The target is a bacterial deoxyuridine 5'-triphosphate nucleotidohydrolase, with the sequence: MNKVKIRVLKKDGLNLPKYGTELSAGADIYSYNKEPIELKVGETKLIPTGLQLDIPDGYEIQLRPRSGLALKNQLTMLNTPATIDADYKGEIGVILTNLGKETFTVEPGMRIAQMVLNRVEQITWEITDNIGESNRGTNGFGSTGTK

The starting design is a 68-residue minibinder, with the sequence: LRYGFAEDTAKVLVRAADSGDELVDNLVRFFRLMPKDPGAADAQLRMLREHVSDPDVRRRVLERLRAQ

Co-folded model of the target and the binder:
């Protein structure tokens, strides 16, 4: 089973992210605004989601645009994919930018982004004077290879 | 850093703003999403000092946060 339990802080009227299918990589994120939020052409606004999560060690959450909003309304997220580290315990916000030609309105409870849960590793560095060669790369091509 | 993601978010909001009003609104919205503890409050003050050059914007953000 490739599901991971994440605790979420209880809040009134919270819409939890939902996967569209069993094979979906991303879960749709709902806005958590009480009133509509207008995004004029060229504007950037932070949209609340209500989500405060206990992300487990070794994981991150990436926030990504919904393709429908990108195609239909030319909305983007300036910091996508937005990496949310496991030690962030505040509410997740979605930064939307309107690159379209007309005002867009974020209605309460609208699907505004998606989240992807990923396992992550940290690099430890080893400095070297030499980088390994690929035998496959030198066999198939060019006189400039090592062989 | 304990607040590295929050600081990165604030930097994006500063760079993206088209006006002082937009910046004040976005920073207030974001700071209200952060945890409610003294460490977060100190981080918010540091972020304002370090990343917001306009003292009027800094003052307006702090005023809005106190009025909540």
């Amino acid at each position: 089973m490739n599901k991971v339990k994440i605790r979420v802080l209880k809040k009134d009227g919270l819409n939890l992210p939902k996967y569209g299918t069993e094979l979906s990589a991303g879960a749709d994120i709902y806005s958590y605004n009480k009133e509509p939020i207008e995004l004029k052409v060229g504007e950037t606004k932070l949209i609340p989601t209500g989500l405060q999560l206990d992300i487990p060690d070794g994981y991150e959450i990436q926030l990504r645009p919904r393709s429908g909003l990108a195609l239909k309304n030319q909305l983007t997220m300036l910091n996508t994919p937005a990496t949310i580290d496991a030690d962030y315990k505040g509410e997740i916000g979605v930064i939307l930018t309107n690159l379209g030609k007309e005002t867009f309105t974020v209605e309460p409870g609208m699907r505004i982004a998606q989240m992807v849960l990923n396992r992550v590793e940290q690099i430890t560095w080893e400095i070297t004077d030499n980088i390994g060669e690929s035998n496959r790369g030198t066999n198939g091509f060019g006189s400039t290879g090592t062989k | 850093l304990r607040y590295g993601f929050a600081e990165d978010t604030a930097k994006v909001l500063v760079r993206a703003a088209d006006s002082g009003d937009e910046l004040v609104d976005n920073l207030v919205r974001f700071f209200r999403l952060m945890p409610k503890d003294p460490g977060a409050a100190d981080a918010q003050l540091r972020m304002l000092r370090e990343h917001v050059s306009d003292p009027d914007v800094r003052r307006r953000v702090l005023e809005r946060l106190r009025a909540q």

The site consists mostly of strands and their adjoining loops. On one side, target residues Val41 to Pro48 offer backbone groups for hydrogen bonding, the charges of Glu43 and Lys45, and the nonpolar side chain of Leu46. The binder's second helix lies along this stretch. Its first helix covers a largely hydrophobic surface that includes target Leu78, Ile84, Tyr88 and Ile95. All structures and binding effects described here are computed predictions, with no measurements behind them. Each variant is compared with the baseline, the best design up to that point.

Leu33→Arg, in the binder's second helix, ranks lower than the starting design. Leu33 rests against target Leu46 and Glu91, and its backbone forms a hydrogen bond with the backbone of Glu91. With arginine, the binder cannot be placed reliably on the target. A positive charge might seem a good partner for the glutamate, but it probably makes a poor replacement for the nonpolar contact with Leu46. Leucine stays.

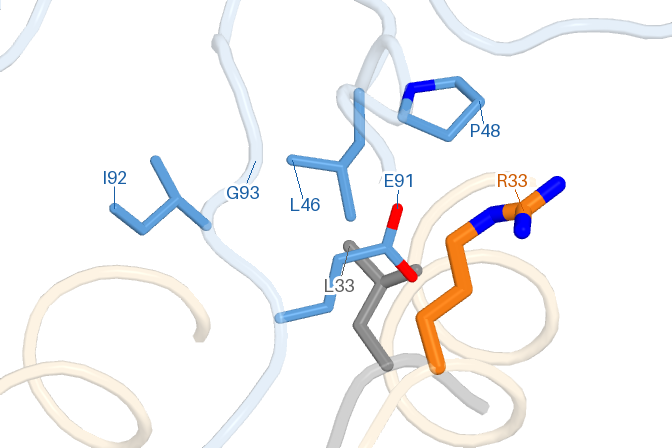
Leu33→Arg is shown with the old side chain in gray, the new one in orange, and target residues including Leu46, Pro48 and Glu91 in blue. Only one of the repeated predictions is pictured each time, with dashes for its possible hydrogen bonds; the text follows the consensus of the predictions, so the two can differ.

With Leu1→Glu, at the binder's N-terminus, predicted binding is essentially unchanged. The leucine has no consistent partner on the target, and the glutamate only grazes target Asp87. Neither side chain appears to contribute much, and the substitution is not kept.

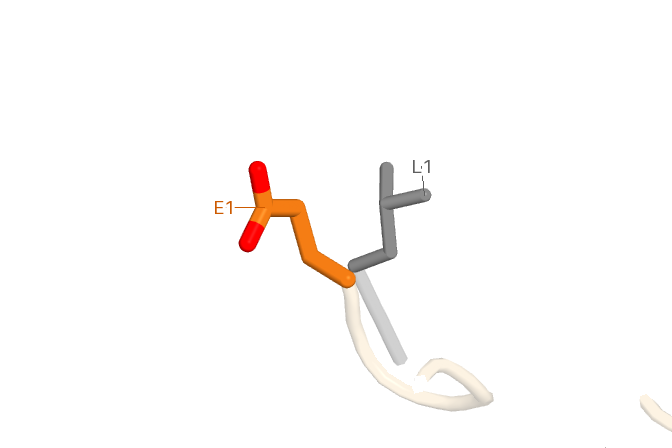
Leu1→Glu is shown with no target residue near enough to draw.

The variant combining Val12→Leu and Phe30→Tyr is expected to be a weaker binder. In the baseline, Val12 of the first helix sits against target Leu78 and Ile95, while Phe30 of the second meets target Leu46. The variant yields no dependable model of the complex. Both substitutions add bulk at hydrophobic contacts, and tyrosine also adds a hydroxyl, so either could disturb the fit. Their effects cannot be separated, and both are dropped.

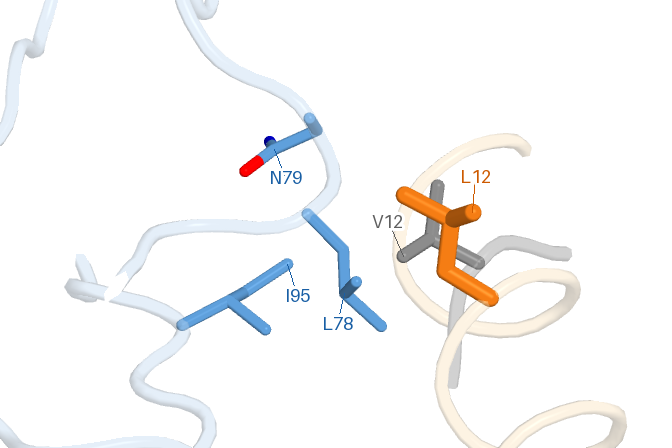
Val12→Leu is shown beside target Leu78, Asn79 and Ile95.

Asn26→Trp together with Arg29→Tyr scores below the baseline. Binder Asn26 hydrogen-bonds to the backbone of target Thr44 and Leu46 and lies against Lys45. One helical turn along, binder Arg29 holds its positive charge near that same lysine. The aromatic pair removes this possible repulsion, but also removes the asparagine's amide, and the binder's position becomes uncertain. Lost hydrogen bonds or added bulk could be responsible. Neither substitution is retained.

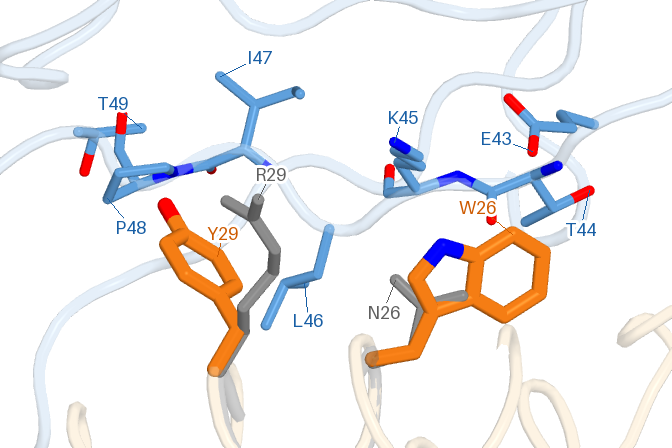
Asn26→Trp and Arg29→Tyr are overlaid on the baseline's pose, alongside target residues Glu43 to Thr49.

Arg29→Trp alone reduces predicted binding. It takes away the positive charge near target Lys45 while leaving binder Asn26 in place, yet no trustworthy bound arrangement emerges. Removing the like charge is therefore not sufficient for a gain, perhaps because a large, rigid indole fits poorly where the flexible arginine lies. The starting design remains the baseline.

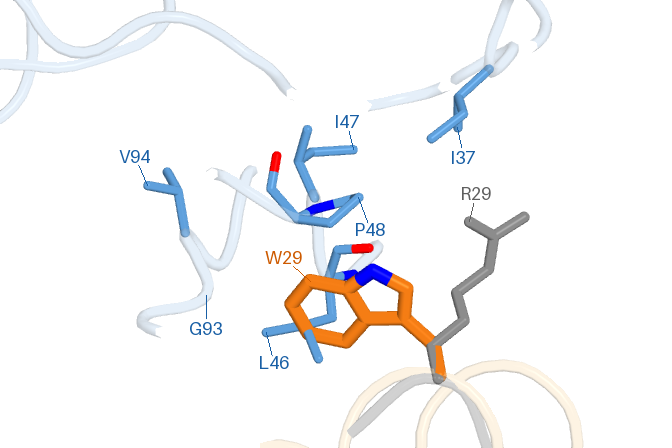
Arg29→Trp is overlaid on the baseline's pose, near target Ile37, Leu46 and Pro48.

Asp18→Arg, in the loop between the binder's first two helices, improves predicted binding. The aspartate makes only glancing contact with target Gly42. Arginine lies against that glycine and hydrogen-bonds to the backbone of both Val41 and Gly42. Its longer reach and its ability to donate hydrogen bonds probably let it fasten the loop to this end of the site. Arg18 is carried forward.

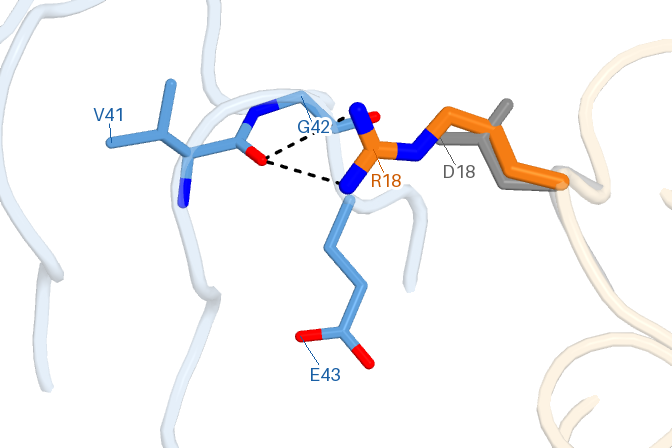
Asp18→Arg is shown with target Val41, Gly42 and Glu43.

On the baseline containing Arg18, Leu33→Arg ranks far lower. Here binder Leu33 touches target Pro48 as well as Leu46 and Glu91, and keeps its backbone bond to Glu91. The arginine variant again has no reliable placement. The added hydrogen bonds at the binder's loop apparently cannot make up for putting a charge on this mostly nonpolar patch, and Leu33 is retained.

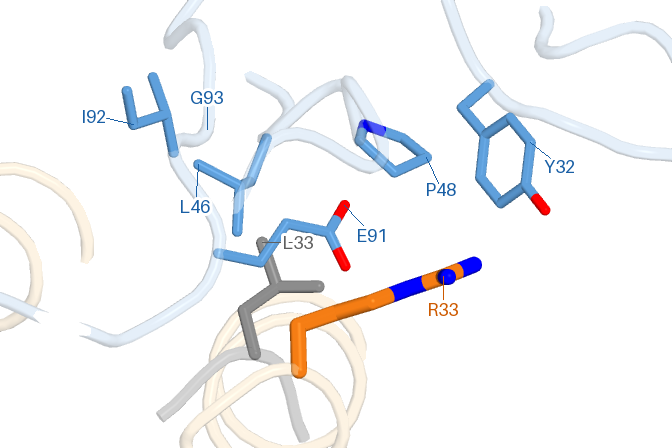
Leu33→Arg is shown among target residues including Tyr32, Leu46, Pro48 and Glu91.

Asn26→Asp is expected to give a weaker binder. Where asparagine bonds to the backbone of target Thr44 and Leu46, aspartate merely brushes Thr44 and Lys45. The hydrogen bonds from binder Arg18 to target Gly42 and from binder Glu22 to target Thr44 also disappear, although binder Thr9 gains contact with target Ile95. Aspartate has nearly the shape of asparagine but lacks its donor group, which suggests that pairing with the strand depends on the amide. The baseline stands.

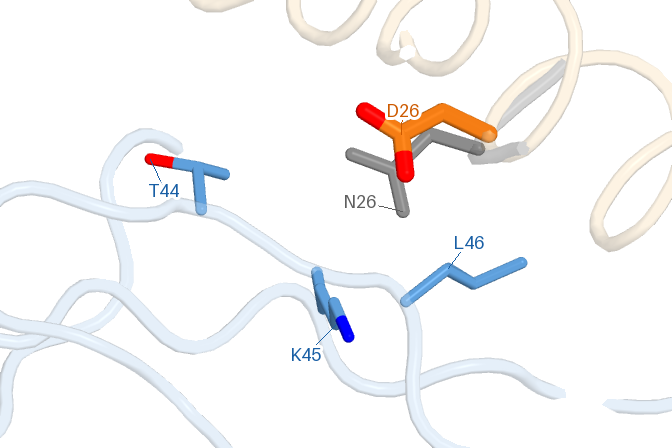
Asn26→Asp is shown facing target Thr44, Lys45 and Leu46.

A variant with Arg29→Leu and Leu65→Ile scores about level with the baseline. Binder Arg29 now leans on target Leu46 while remaining close to Lys45, and leucine preserves the Leu46 contact without the charge. Position 65, in the binder's fourth helix, has no persistent target contact with either side chain. Unless the two effects cancel, the like charge at position 29 seems to cost little. Neither substitution is adopted.

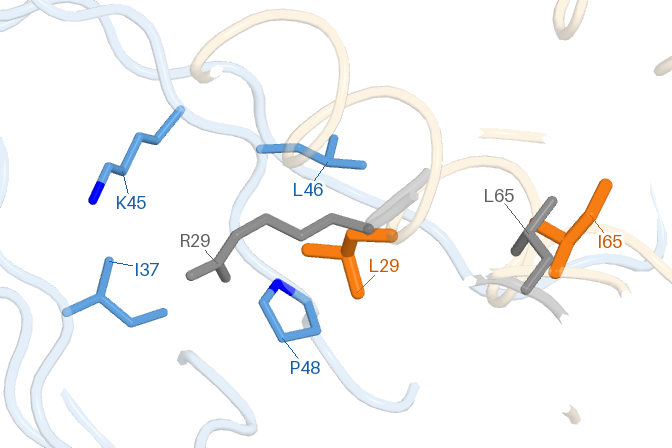
The Arg29→Leu and Leu65→Ile variant is shown with target Ile37, Lys45, Leu46 and Pro48.

Leu1→Ser paired with Phe30→Leu scores far above the baseline. The previously unengaged first residue now uses its backbone to hydrogen-bond to target Asp85, and the backbone of binder Arg2 bonds to target Asp87. Leu30 meets target Leu46, as the phenylalanine does. Elsewhere, binder Thr9 and Arg18 gain packing against target Ile95 and Glu43, respectively, while binder Phe5 and Asn26 lose it against target Thr83 and Lys45.

Such scattered changes suggest that the binder settles a little differently on the site. The smaller side chain at position 30, the newly attached N-terminus, or both could account for the gain, since neither substitution is tested alone. Both enter the baseline.

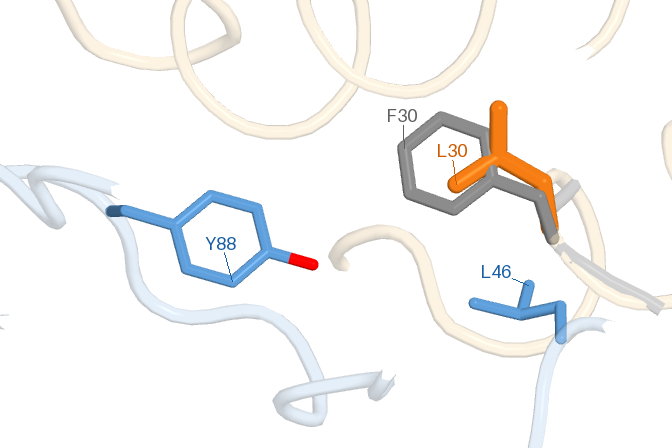
Phe30→Leu is shown with target Leu46 and Tyr88.

Leu33→Ser greatly reduces predicted binding. Serine preserves the backbone hydrogen bond and the contact with target Glu91, but no longer reaches Leu46 or Pro48. Binder Leu13 also comes away from target Ile95, and binder Arg29 from target Leu46. Because the backbone bond survives, the result points to leucine's hydrophobic side chain as the important feature, consistent with both arginine variants at this position. Leu33 stays.

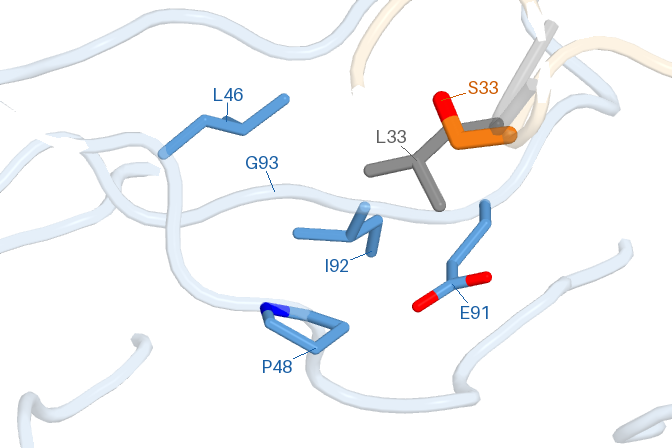
Leu33→Ser is shown next to target Leu46, Pro48 and Glu91.

Phe5→Thr, in the first helix, leaves predicted binding about the same. The phenylalanine lies against target Leu63, Ile84 and Tyr88. Threonine gives up Leu63, keeps the other two, and adds hydrogen bonds to the backbone and side chain of target Asp85. Meanwhile, binder Asn26 regains contact with target Lys45, and binder Arg18 loses contact with target Glu43. The new polar interactions may roughly repay the lost hydrophobic surface. The baseline keeps Phe5.

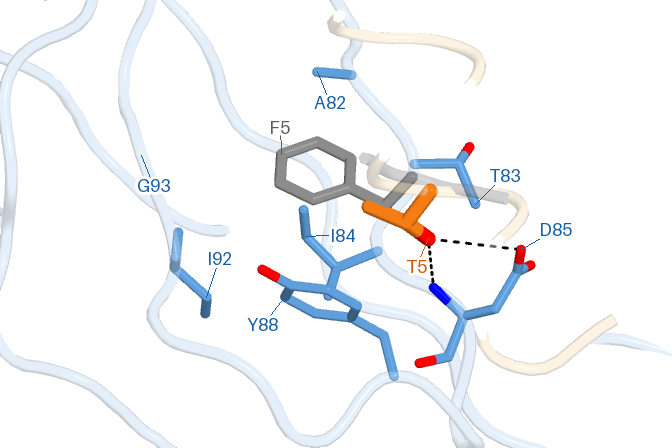
Phe5→Thr is shown with target residues including Ile84, Asp85 and Tyr88.

The Glu22→Arg variant ranks lower. Binder Glu22, in the second helix, sits near the like charge of target Glu43 and hydrogen-bonds to the backbone of Thr44. Arginine forms a salt bridge with Glu43, but lacks the Thr44 bond and lies against positively charged target Lys45. Binder Arg18 also loses its bond to target Val41 and its contact with Glu43, and binder Thr9 leaves target Ile95. The reversal appears to trade one repulsion for another while sacrificing bonds to the target backbone, and Glu22 is kept.

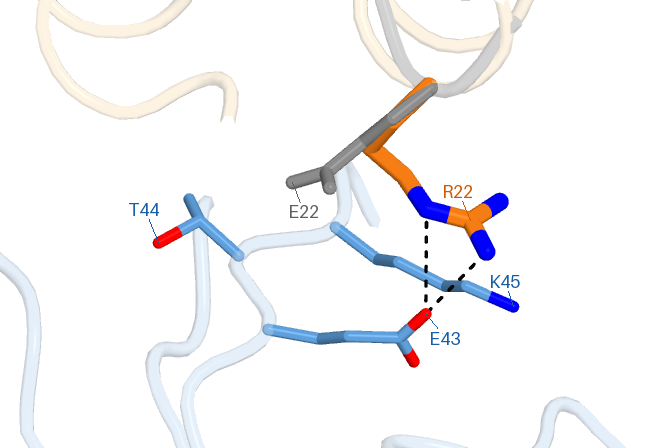
Glu22→Arg is shown opposite target Glu43, Thr44 and Lys45.

With Thr9→Gln, in the first helix, the design is expected to be a stronger binder. Glutamine maintains threonine's contact with target Ile95 and adds a hydrogen bond to the backbone of target Gly93. Binder Val12 also picks up target Asn79, and binder Asn26 picks up target Lys45. The longer side chain seems to suit a spot where it can cover a hydrophobic residue while extending an amide to the strand. Gln9 joins the baseline.

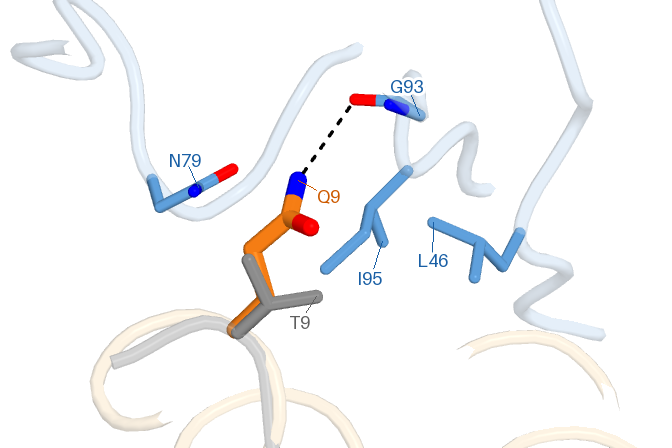
Thr9→Gln is shown with target Leu46, Asn79, Gly93 and Ile95.

Asn26→Asp, applied to the design containing Gln9, scores below that baseline. This time aspartate holds a hydrogen bond to the backbone of target Leu46, but loses the Thr44 bond and the Lys45 contact. Binder Arg18 and Glu22 again lose their bonds to target Gly42 and Thr44, and binder Arg29 no longer rests on target Leu46. A side chain that only accepts hydrogen bonds can apparently do just part of the amide's job. Asparagine is retained.

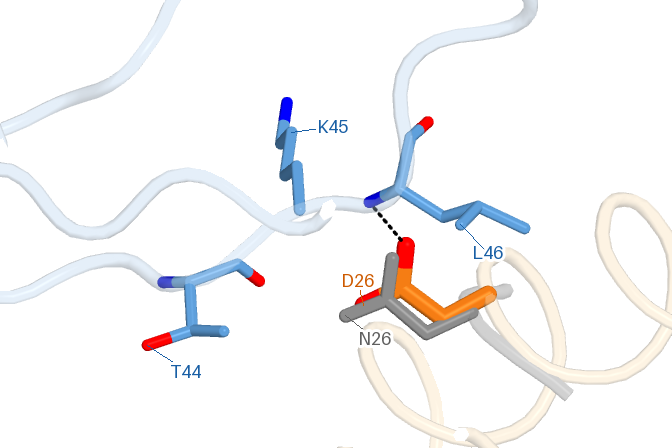
Asn26→Asp is shown along target Thr44, Lys45 and Leu46.

Predicted binding is sharply reduced by Leu13→Lys. Binder Leu13 sits against target Ile95, which binder Gln9 and Val12 also cover. With lysine, no bound position can be assigned with confidence. The likely cause is the cost of bringing a charged group into this hydrophobic cluster, and the substitution is discarded.

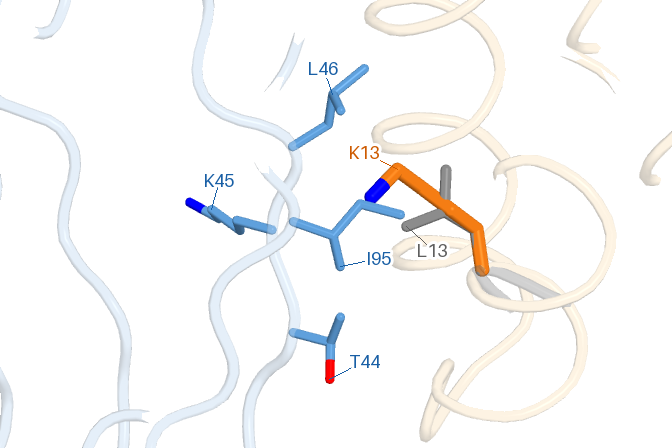
Leu13→Lys is overlaid on the baseline's pose, with target Thr44, Lys45, Leu46 and Ile95.

Asn26→Ala is expected to make a much weaker binder. Alanine has no lasting contact with the target, so the bonds to the Thr44 and Leu46 backbone and the contact with Lys45 are gone. Binder Glu22 and Arg29 lose their own hydrogen bonds to target Thr44 and Leu46, respectively, and Arg29 is no longer near target Lys45. Together with the aspartate variants, this suggests that Asn26 holds the surrounding stretch of helix against the strand. The baseline is unchanged.

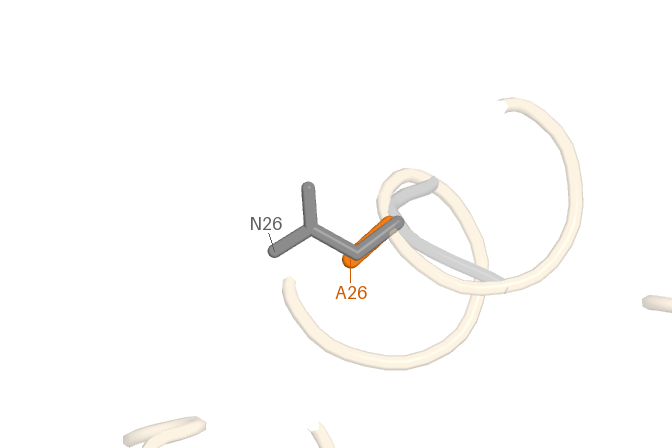
Asn26→Ala is shown with the baseline binder overlaid on the variant's pose and no target residue near enough to draw.

The best design overall carries Leu1→Ser, Thr9→Gln, Asp18→Arg and Phe30→Leu. It ranks far higher than the starting design, and its interface is predicted with confidence.

Its sequence is: SRYGFAEDQAKVLVRAARSGDELVDNLVRLFRLMPKDPGAADAQLRMLREHVSDPDVRRRVLERLRAQ

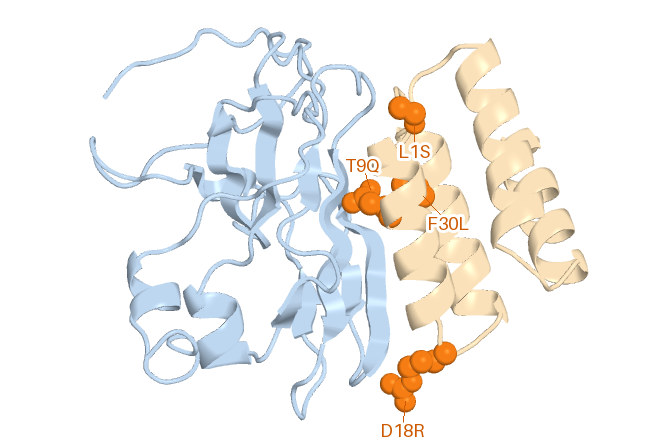
The whole final complex is shown with the target in pale blue, the binder in pale orange, and side chains that differ from the start as orange spheres.

The predictions favor a binder that hydrogen-bonds to this target's exposed backbone while covering the hydrophobic side chains beside it. On the binder, the preferred polar residues are asparagine at position 26 for target Thr44 and Leu46, arginine at 18 for target Val41 and Gly42, and glutamine at 9 for target Gly93, with Glu22 adding a bond to target Thr44. The nonpolar anchors are binder Leu33, on target Leu46 and Pro48, and binder Leu13, beside Val12, on target Ile95. Binder Ser1 and Leu30 are favored as a pair. There is some latitude at position 5, where phenylalanine and threonine fare alike, and apparently at 29, with arginine or leucine.

The predictions argue against a positive charge at binder position 13 or 33, a small polar residue at 33, loss of the amide at 26, tryptophan at 29, and Leu12 combined with Tyr30. They also give no support to changing Glu22 or Arg29 simply because a like charge lies nearby. At this site, preserving hydrogen bonds to the target backbone and well-fitted nonpolar contacts is expected to matter more.